The target is an outer membrane protein beta-barrel domain-containing protein from Flavobacteriales.

Target sequence: MKTKYIFALIMMTFLSGISQAQLTVHKMVHVGYVYQNQSFAELGGRLLFLNNDDVIYRLGVAGMMGNANGKFAVMPKVQGDILLNFQRNVDLYHSFYFLAGAEATTKYIAPKAGVTLFGLLDLTGGYAFPIDNEGINGKKLKGLNINFTLNLPIVLIHDLLN

Starting binder sequence: DPYREMLIAILIINTTAAIIAKEIIEQLKKEIEEDEEEEEELYILFKRQYKVYTYNATKALKALIKLQNQ

Predicted structure:
């Protein structure tokens, strides 16, 4: 099925292009819950590249962790997103953003869409296309993909530890 | 140091992207060898992306080493 590779190529080309851009960058860590045929926990980080107040480009890396078929399962993930501001008069931390993007792991590629609340809470839905038929620990990862994510700016974490 | 933090982020992101790109390349290679209806163009494009990620990761690592030696 060629559609999954096209989504992955778009997301990975986006990742390459953004990495080369000279934009204002915000750094965040994130923790999340991922439903992909079962429950996973996610821990990682994000870079937000501000093009203007209305459009933000976001890259992310994470580890997804869980138990699949009674065995501990871990896979790396990359994400690429565009955040679109619905309320043009507010900054990142005071508005709702529409989120469109994709995520890929070593086991699946998933286009996704959703919203982010104040740039801190994401809720996304998508559809995972498996890269191979083996899945993780014998569990195929295909279909409905849901992410619920808490993003914490690194500067906020520094202030809290102070 | 924000510069050091950004280099670490670039290194991690591009390394992780390379790992995932390699998995995709291996699956595409398998599908081409099995005479499945997959375009060889996608294989070439993902190999190019893999090269970009490995180049970016190497460049970031070299810059980090240079900072440590100052």
């Amino acid at each position: 099925m060629k559609t999954k590779y096209i989504f992955a190529l778009i997301m990975m080309t986006f990742l390459s292009g953004i990495s080369q851009a000279q934009l204002t960058v915000h750094k965040m860590v994130h923790v999340g819950y991922v439903y992909q045929n079962q429950s996973f926990a996610e821990l990682g980080g994000r870079l937000l590249f501000l093009n203007n107040d209305d459009v933000i480009y976001r890259l992310g890396v994470a580890g997804m962790m869980g138990n699949a078929n009674g065995k501990f399962a871990v896979m790396p993930k990359v994400q690429g997103d565009i955040l679109l501001n619905f309320q043009r008069n507010v900054d990142l931390y005071h508005s709702f953003y529409f989120l469109a993007g994709a995520e890929a792991t070593t086991k699946y590629i998933a286009p996704k869409a959703g919203v982010t609340l104040f740039g801190l809470l994401d809720l996304t839905g998508g559809y995972a296309f498996p890269i191979d038929n083996e899945g993780i620990n014998g569990k195929k990862l295909k279909g409905l993909n849901i992410n619920f994510t808490l993003n914490l700016p690194i500067v906020l974490i520094h202030d809290l530890l102070n | 140091d924000p510069y050091r933090e950004m280099l670490i982020a670039i290194l991690i992101i591009n390394t992780t992207a390379a790992i995932i790109a390699k998995e995709i390349i291996e699956q595409l290679k398998k599908e081409i060898e099995e005479d499945e209806e997959e375009e060889e163009e996608l294989y070439i494009l993902f190999k190019r992306q893999y090269k970009v990620y490995t180049y970016n990761a190497t460049k970031a690592l070299k810059a980090l080493i240079k900072l440590q030696n100052q």

All structures and binding effects here are predictions from computer-modelled interfaces, not measurements.

The first variant combines the binder swaps A17L and I24L and is predicted to weaken binding greatly. In the starting design, A17 rests against target L15, and I24 lies among target Y5, I109 and I131. Leucine adds bulk at one site and changes the branching at the other, but with no reliable model of the complex, neither swap can be singled out. The starting design remains the current lead.

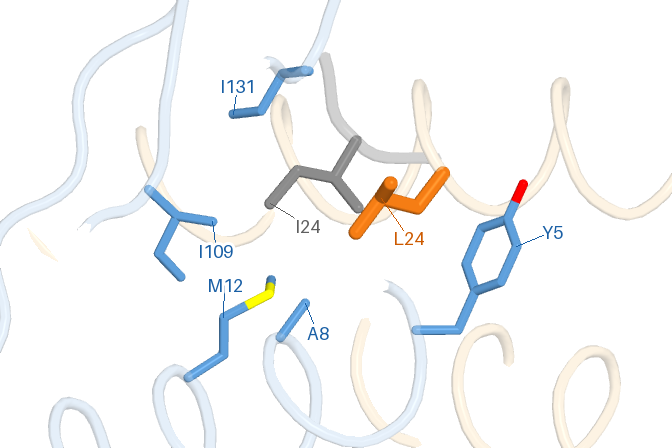
I24L beside target Y5, I109 and I131, with the old side chain gray, the new one orange and target residues blue. Only one of the repeated predictions is pictured each time, with dashes for its possible hydrogen bonds; a bond that most other predictions lack is treated as absent in the text.

Together, L45F and V52L in the binder's second helix are predicted to be harmless. F45 keeps the contact with target L9 and also reaches M12, while position 52 only grazes target S16 either way. Contacts elsewhere are both gained and lost, and the pair is not kept.

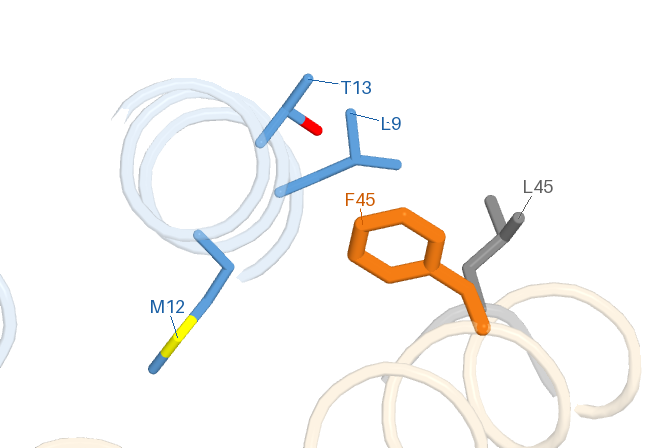
L45F with target L9, M12 and T13.

I10T, in the first helix, is predicted to impair binding. I10 has no consistent target contact in the current lead, and the variant cannot be placed with confidence, so contacts do not explain the result. The smaller, more polar threonine may support the helix less well.

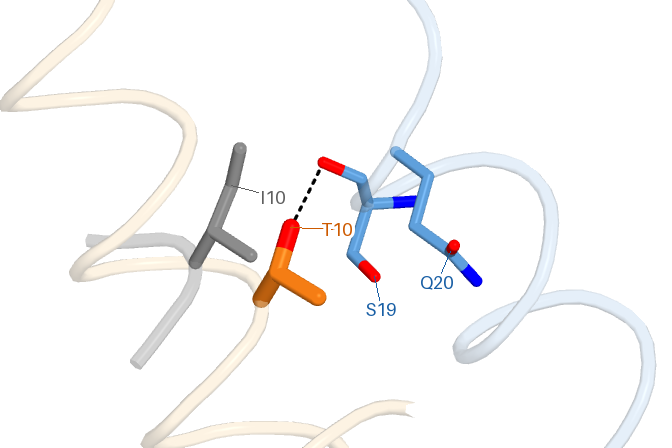
I10T near target S19 and Q20.

The swap E39D is predicted to diminish binding. Binder E39 forms a salt bridge with target K2, whereas the shorter aspartate touches that lysine without pairing with its charge. Binder I13 also loses target L15, so the cost may reflect a wider shift in fit.

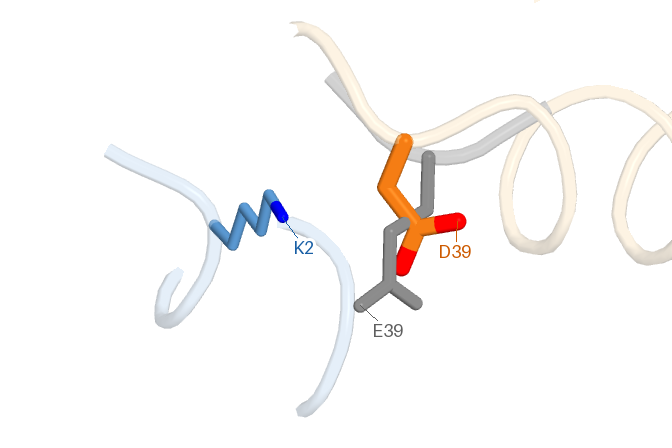
E39D beside target K2.

A variant with A17G and Y53W is predicted to be severely damaging. Binder Y53 lies against target M12 and L15 and hydrogen-bonds to the M12 backbone. Tryptophan is bulkier and lacks that hydroxyl, while glycine removes the methyl group facing target L15 and tends to destabilize helices. No dependable pose emerges, and either swap could be responsible.

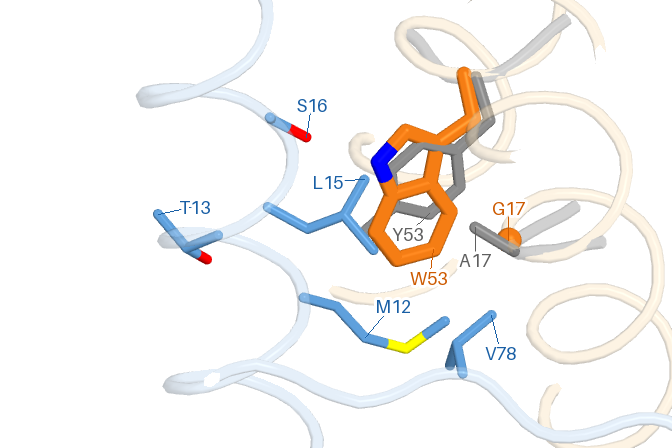
Y53W and A17G laid onto the earlier design's pose, with target M12, L15, S16 and V78.

Pairing A9L with A21R is predicted to weaken binding sharply. Binder A9 sits against target L47, and A21 just brushes target M12. Larger side chains could crowd either site, and arginine brings a charge toward a nonpolar surface, but the modelled complex is too uncertain to tell.

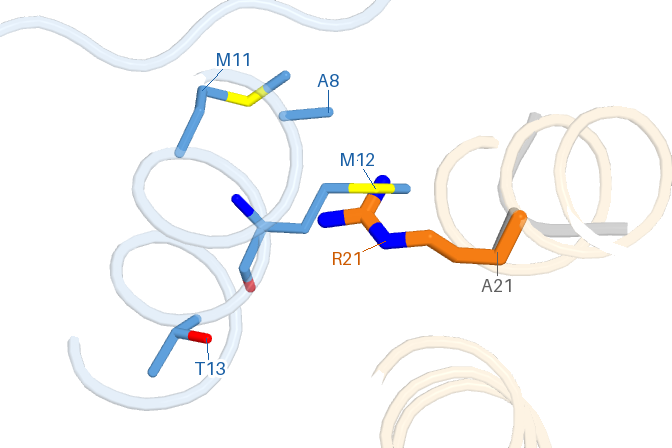
A21R laid onto the earlier design's pose, near target A8, M11, M12 and T13.

I13V with E38L is predicted to be very harmful. Binder I13 nestles among target L15, L47 and V61, a hydrophobic patch that the shorter valine might fill less well. E38 makes only glancing contact with target M1 and Y5. Without a trustworthy pose, the effects cannot be separated.

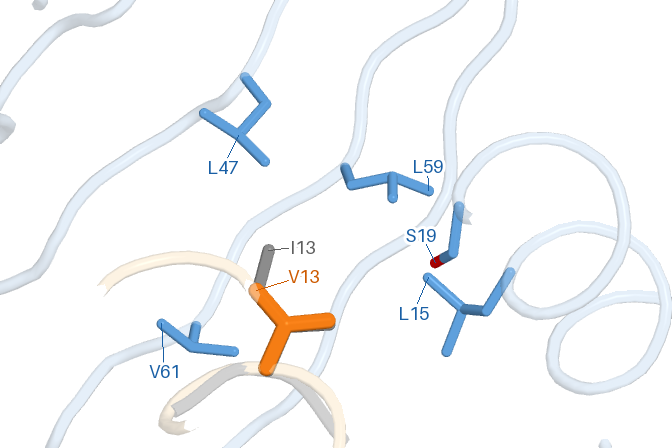
I13V among target L15, S19, L47, L59 and V61.

L28D is predicted to impair binding severely. Binder L28, late in the first helix, leans on target Y5, and the variant has no well-defined placement. Aspartate is probably a poor substitute because it offers the aromatic ring a charge in place of a nonpolar surface.

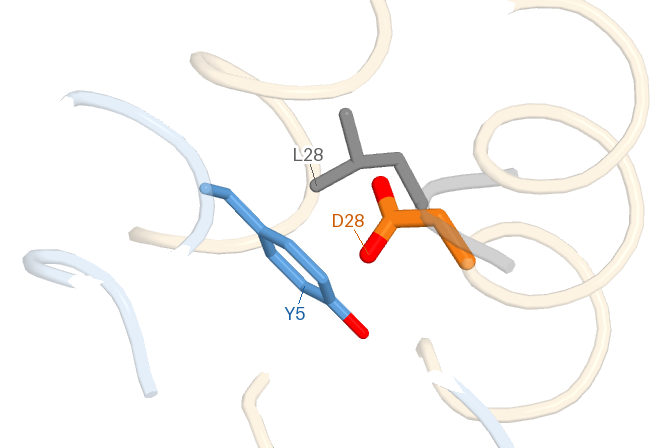
L28D next to target Y5.

A17R and E38D together are predicted to diminish binding greatly. Arginine puts a long, charged side chain where alanine meets target L15, while aspartate shortens a residue at the fringe of the interface. The arginine seems the likelier cause, but there is no reliable pose and it is not tested alone.

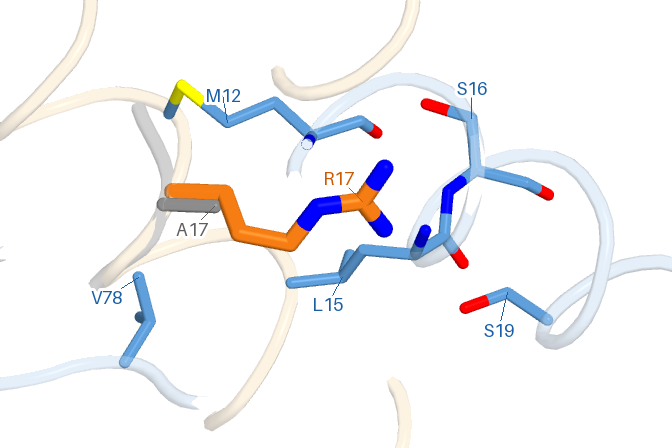
A17R laid onto the earlier design's pose, with target M12, L15, S16, S19 and V78.

Y53L is predicted to strengthen binding. Leucine gives up the tyrosine's backbone hydrogen bond and its contacts with target M12 and L15, settling against target S16 instead. Meanwhile, in the first helix, I13 gains target L59, A17 gains target V78, and N14 hydrogen-bonds to target S19. Removing the ring may let that helix seat more closely, outweighing the lost bond. This variant becomes the current lead.

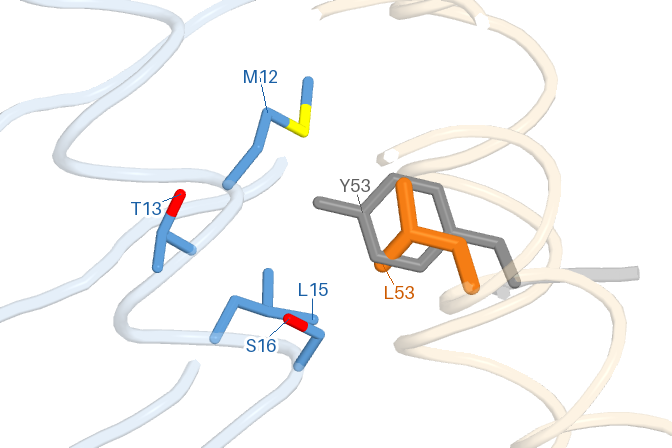
Y53L with target M12, T13, L15 and S16.

L42P is predicted to be tolerated, with little change from the current lead. Position 42 trades target Y5 for M1, and binder Q49 gains a contact with target M12 and a hydrogen bond to T13. Proline usually disrupts helices, but may be accommodated this near the start of the second one. The swap is not adopted here.

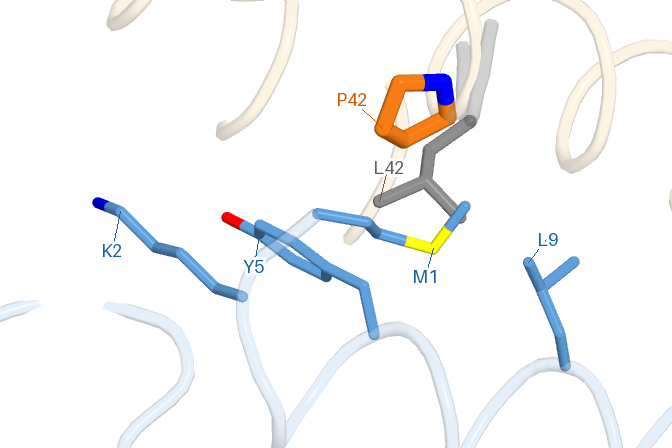
L42P near target M1, K2, Y5 and L9.

L28G is predicted to be harmful. Without a side chain, position 28 scarcely reaches target Y5, and binder I24 loses target I109. Binder Q49 gains contacts with target M12 and T13, evidently not enough to compensate. As with aspartate, the result suggests that Y5 needs a nonpolar partner here.

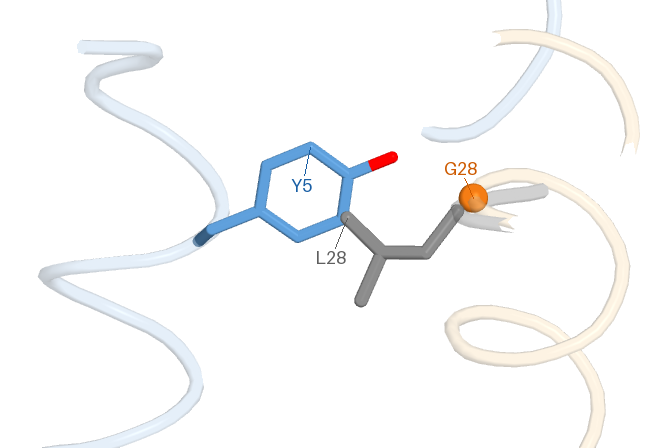
L28G next to target Y5.

The charge reversal K47E is predicted to leave binding essentially unchanged. Neither side chain at this second-helix position engages the target consistently, which probably explains the tolerance. A hydrogen bond appears between binder E5 and target H158, but the current lead stays.

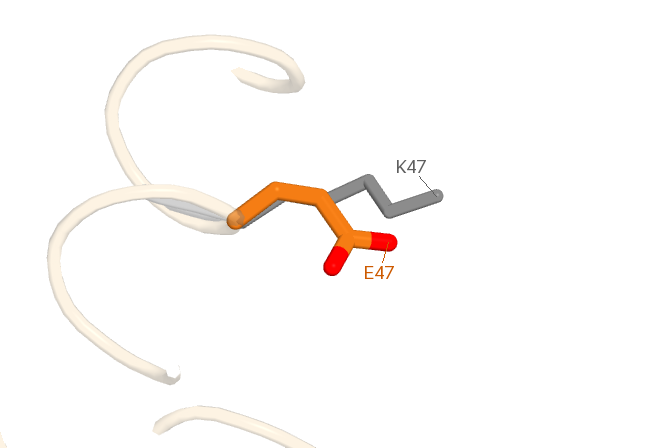
K47E, with no target residue close enough to be drawn.

Combining E39A with L42P is predicted to boost binding. Alanine gives up the contact with target K2, which now forms salt bridges with binder E31 and E36. P42 touches both target M1 and Y5, and binder E41 also meets M1. Since L42P alone made little difference, E39A appears to matter, at least alongside proline. Unlike E39D, it removes the acid altogether, perhaps freeing K2 for other partners. Both swaps join Y53L in the current lead.

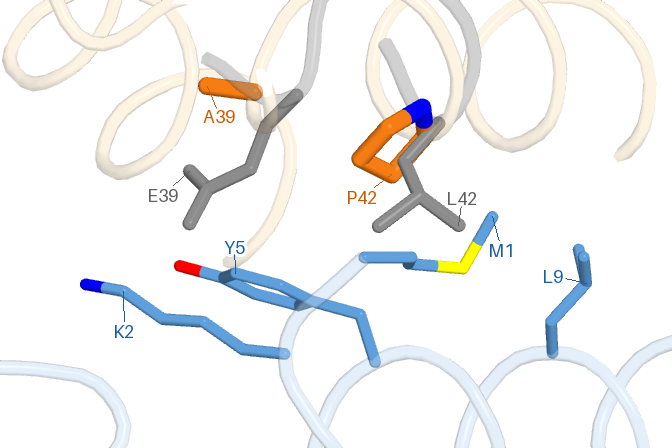
L42P and E39A with target M1, K2, Y5 and L9.

On its own, A17L is predicted to be highly damaging. Leucine keeps the alanine's contacts with target M12, L15 and V78 and adds S16. However, binder A9 and I13 both lose target L47, and I13 also loses L15, while new contacts form toward target S16, S19 and Q20. The extra bulk seems to push the helix off its hydrophobic seat, so a residue can touch more while the whole binder fits worse.

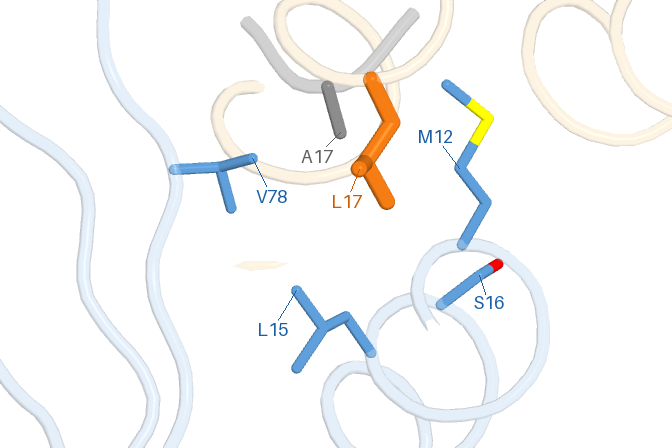
A17L among target M12, L15, S16 and V78.

Q27I is predicted to weaken binding. Either side chain touches target I131 and D132, but with isoleucine, binder I20, E23 and I24 lose target K77, T106 and I109, respectively. Flexible, polar glutamine may suit this partly charged loop better than a stiff, branched hydrophobe.

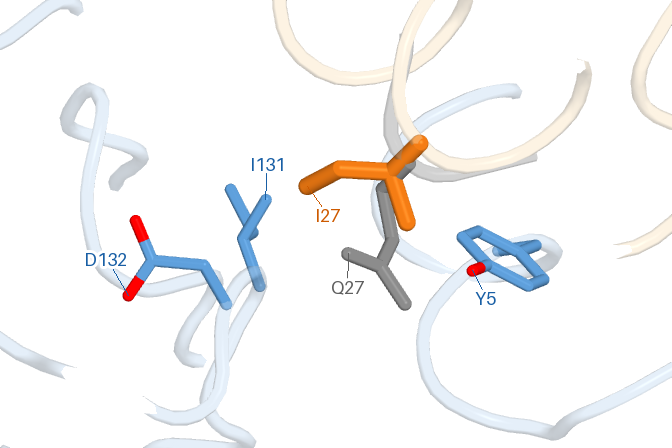
Q27I near target Y5, I131 and D132.

The pair I10V and L28K is predicted to impair binding greatly. In the current lead, I10 contacts target S19 and L47, and L28 still meets target Y5. Valine shortens the first side chain and lysine puts a charge on the second. Both echo earlier unfavorable swaps, but no credible pose is available to apportion the loss.

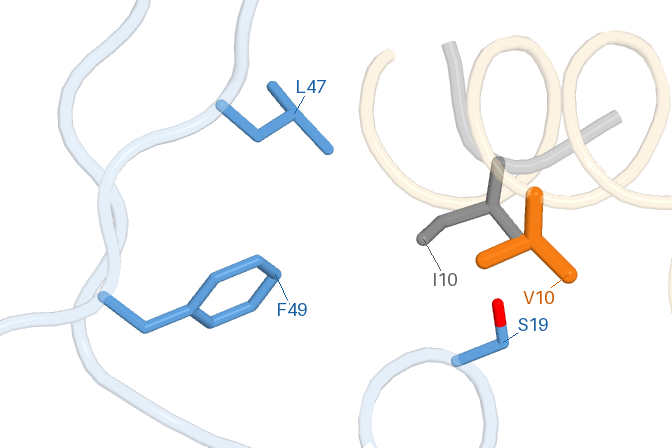
I10V with target S19, L47 and F49.

E5Q is predicted to diminish binding. Binder E5 forms a salt bridge with target K27 and a hydrogen bond with target H158. Glutamine still touches K27 but makes neither bond, and the distant salt bridge between binder E36 and target K2 also disappears. Because the two side chains are similar in size, the negative charge is probably what counts.

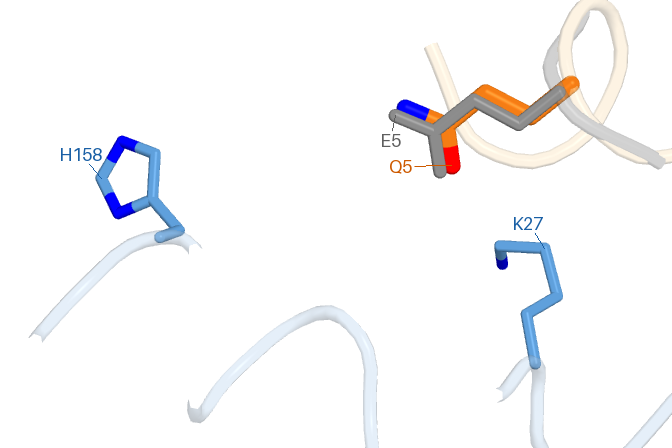
E5Q beside target K27 and H158.

I10L with L28I is predicted to be harmless. L10 retains target S19 and L47, and I28 retains target Y5, although binder I24 loses target I109. These positions appear to accept a change in branching when size and hydrophobicity are preserved. The current lead is unchanged.

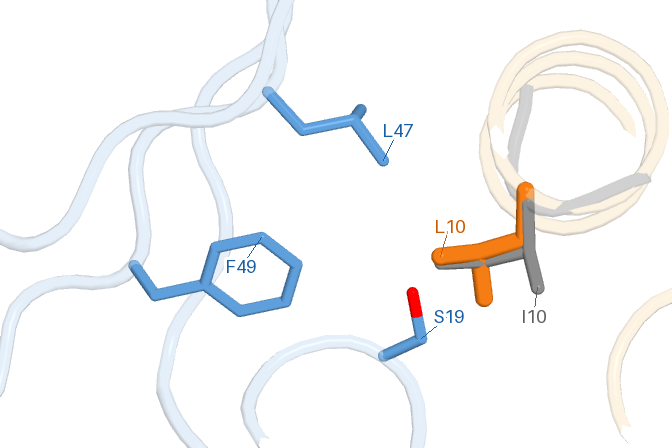
I10L with target S19, L47 and F49.

The best design overall carries E39A, L42P and Y53L. It has a confidently modelled interface and is predicted to bind far more strongly than the starting design.

Final binder sequence: DPYREMLIAILIINTTAAIIAKEIIEQLKKEIEEDEEEAEEPYILFKRQYKVLTYNATKALKALIKLQNQ

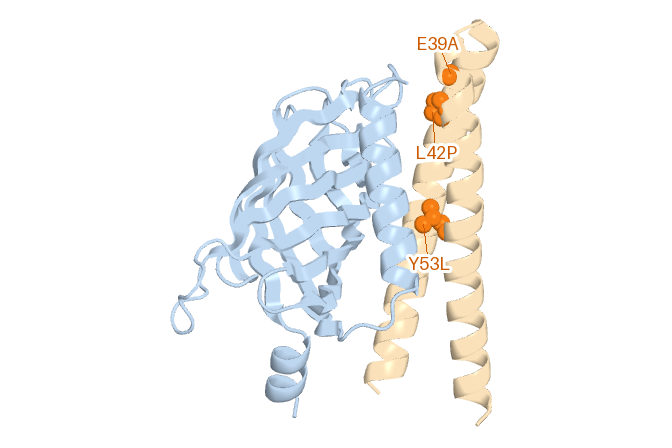
The final complex, with the target pale blue, the binder pale orange and side chains that differ from the start as orange spheres.

Against this target, the predictions favor a closely seated, largely hydrophobic first helix. Binder A9, I10, I12, I13, T16, A17, I20 and I24 cover a surface that includes target M12, L15, L47, V61, V78 and I109, though most of these binder positions are not tested singly. Position 17 does best as alanine: leucine is unfavorable alone, as are the pairs containing glycine or arginine. Positions 10 and 28 favor leucine or isoleucine, with 28 facing target Y5, and smaller or charged replacements are best avoided.

At the edges, the predictions favor glutamate at binder position 5 for target K27 and H158, and glutamine over isoleucine at 27, beside target D132. In the second helix, they favor leucine over tyrosine at 53, and A39 together with P42, an arrangement in which binder E31 and E36 pair with target K2. Binder positions 45, 47 and 52 appear more forgiving. Above all, the models argue against added bulk that would displace the first helix from the target's hydrophobic surface.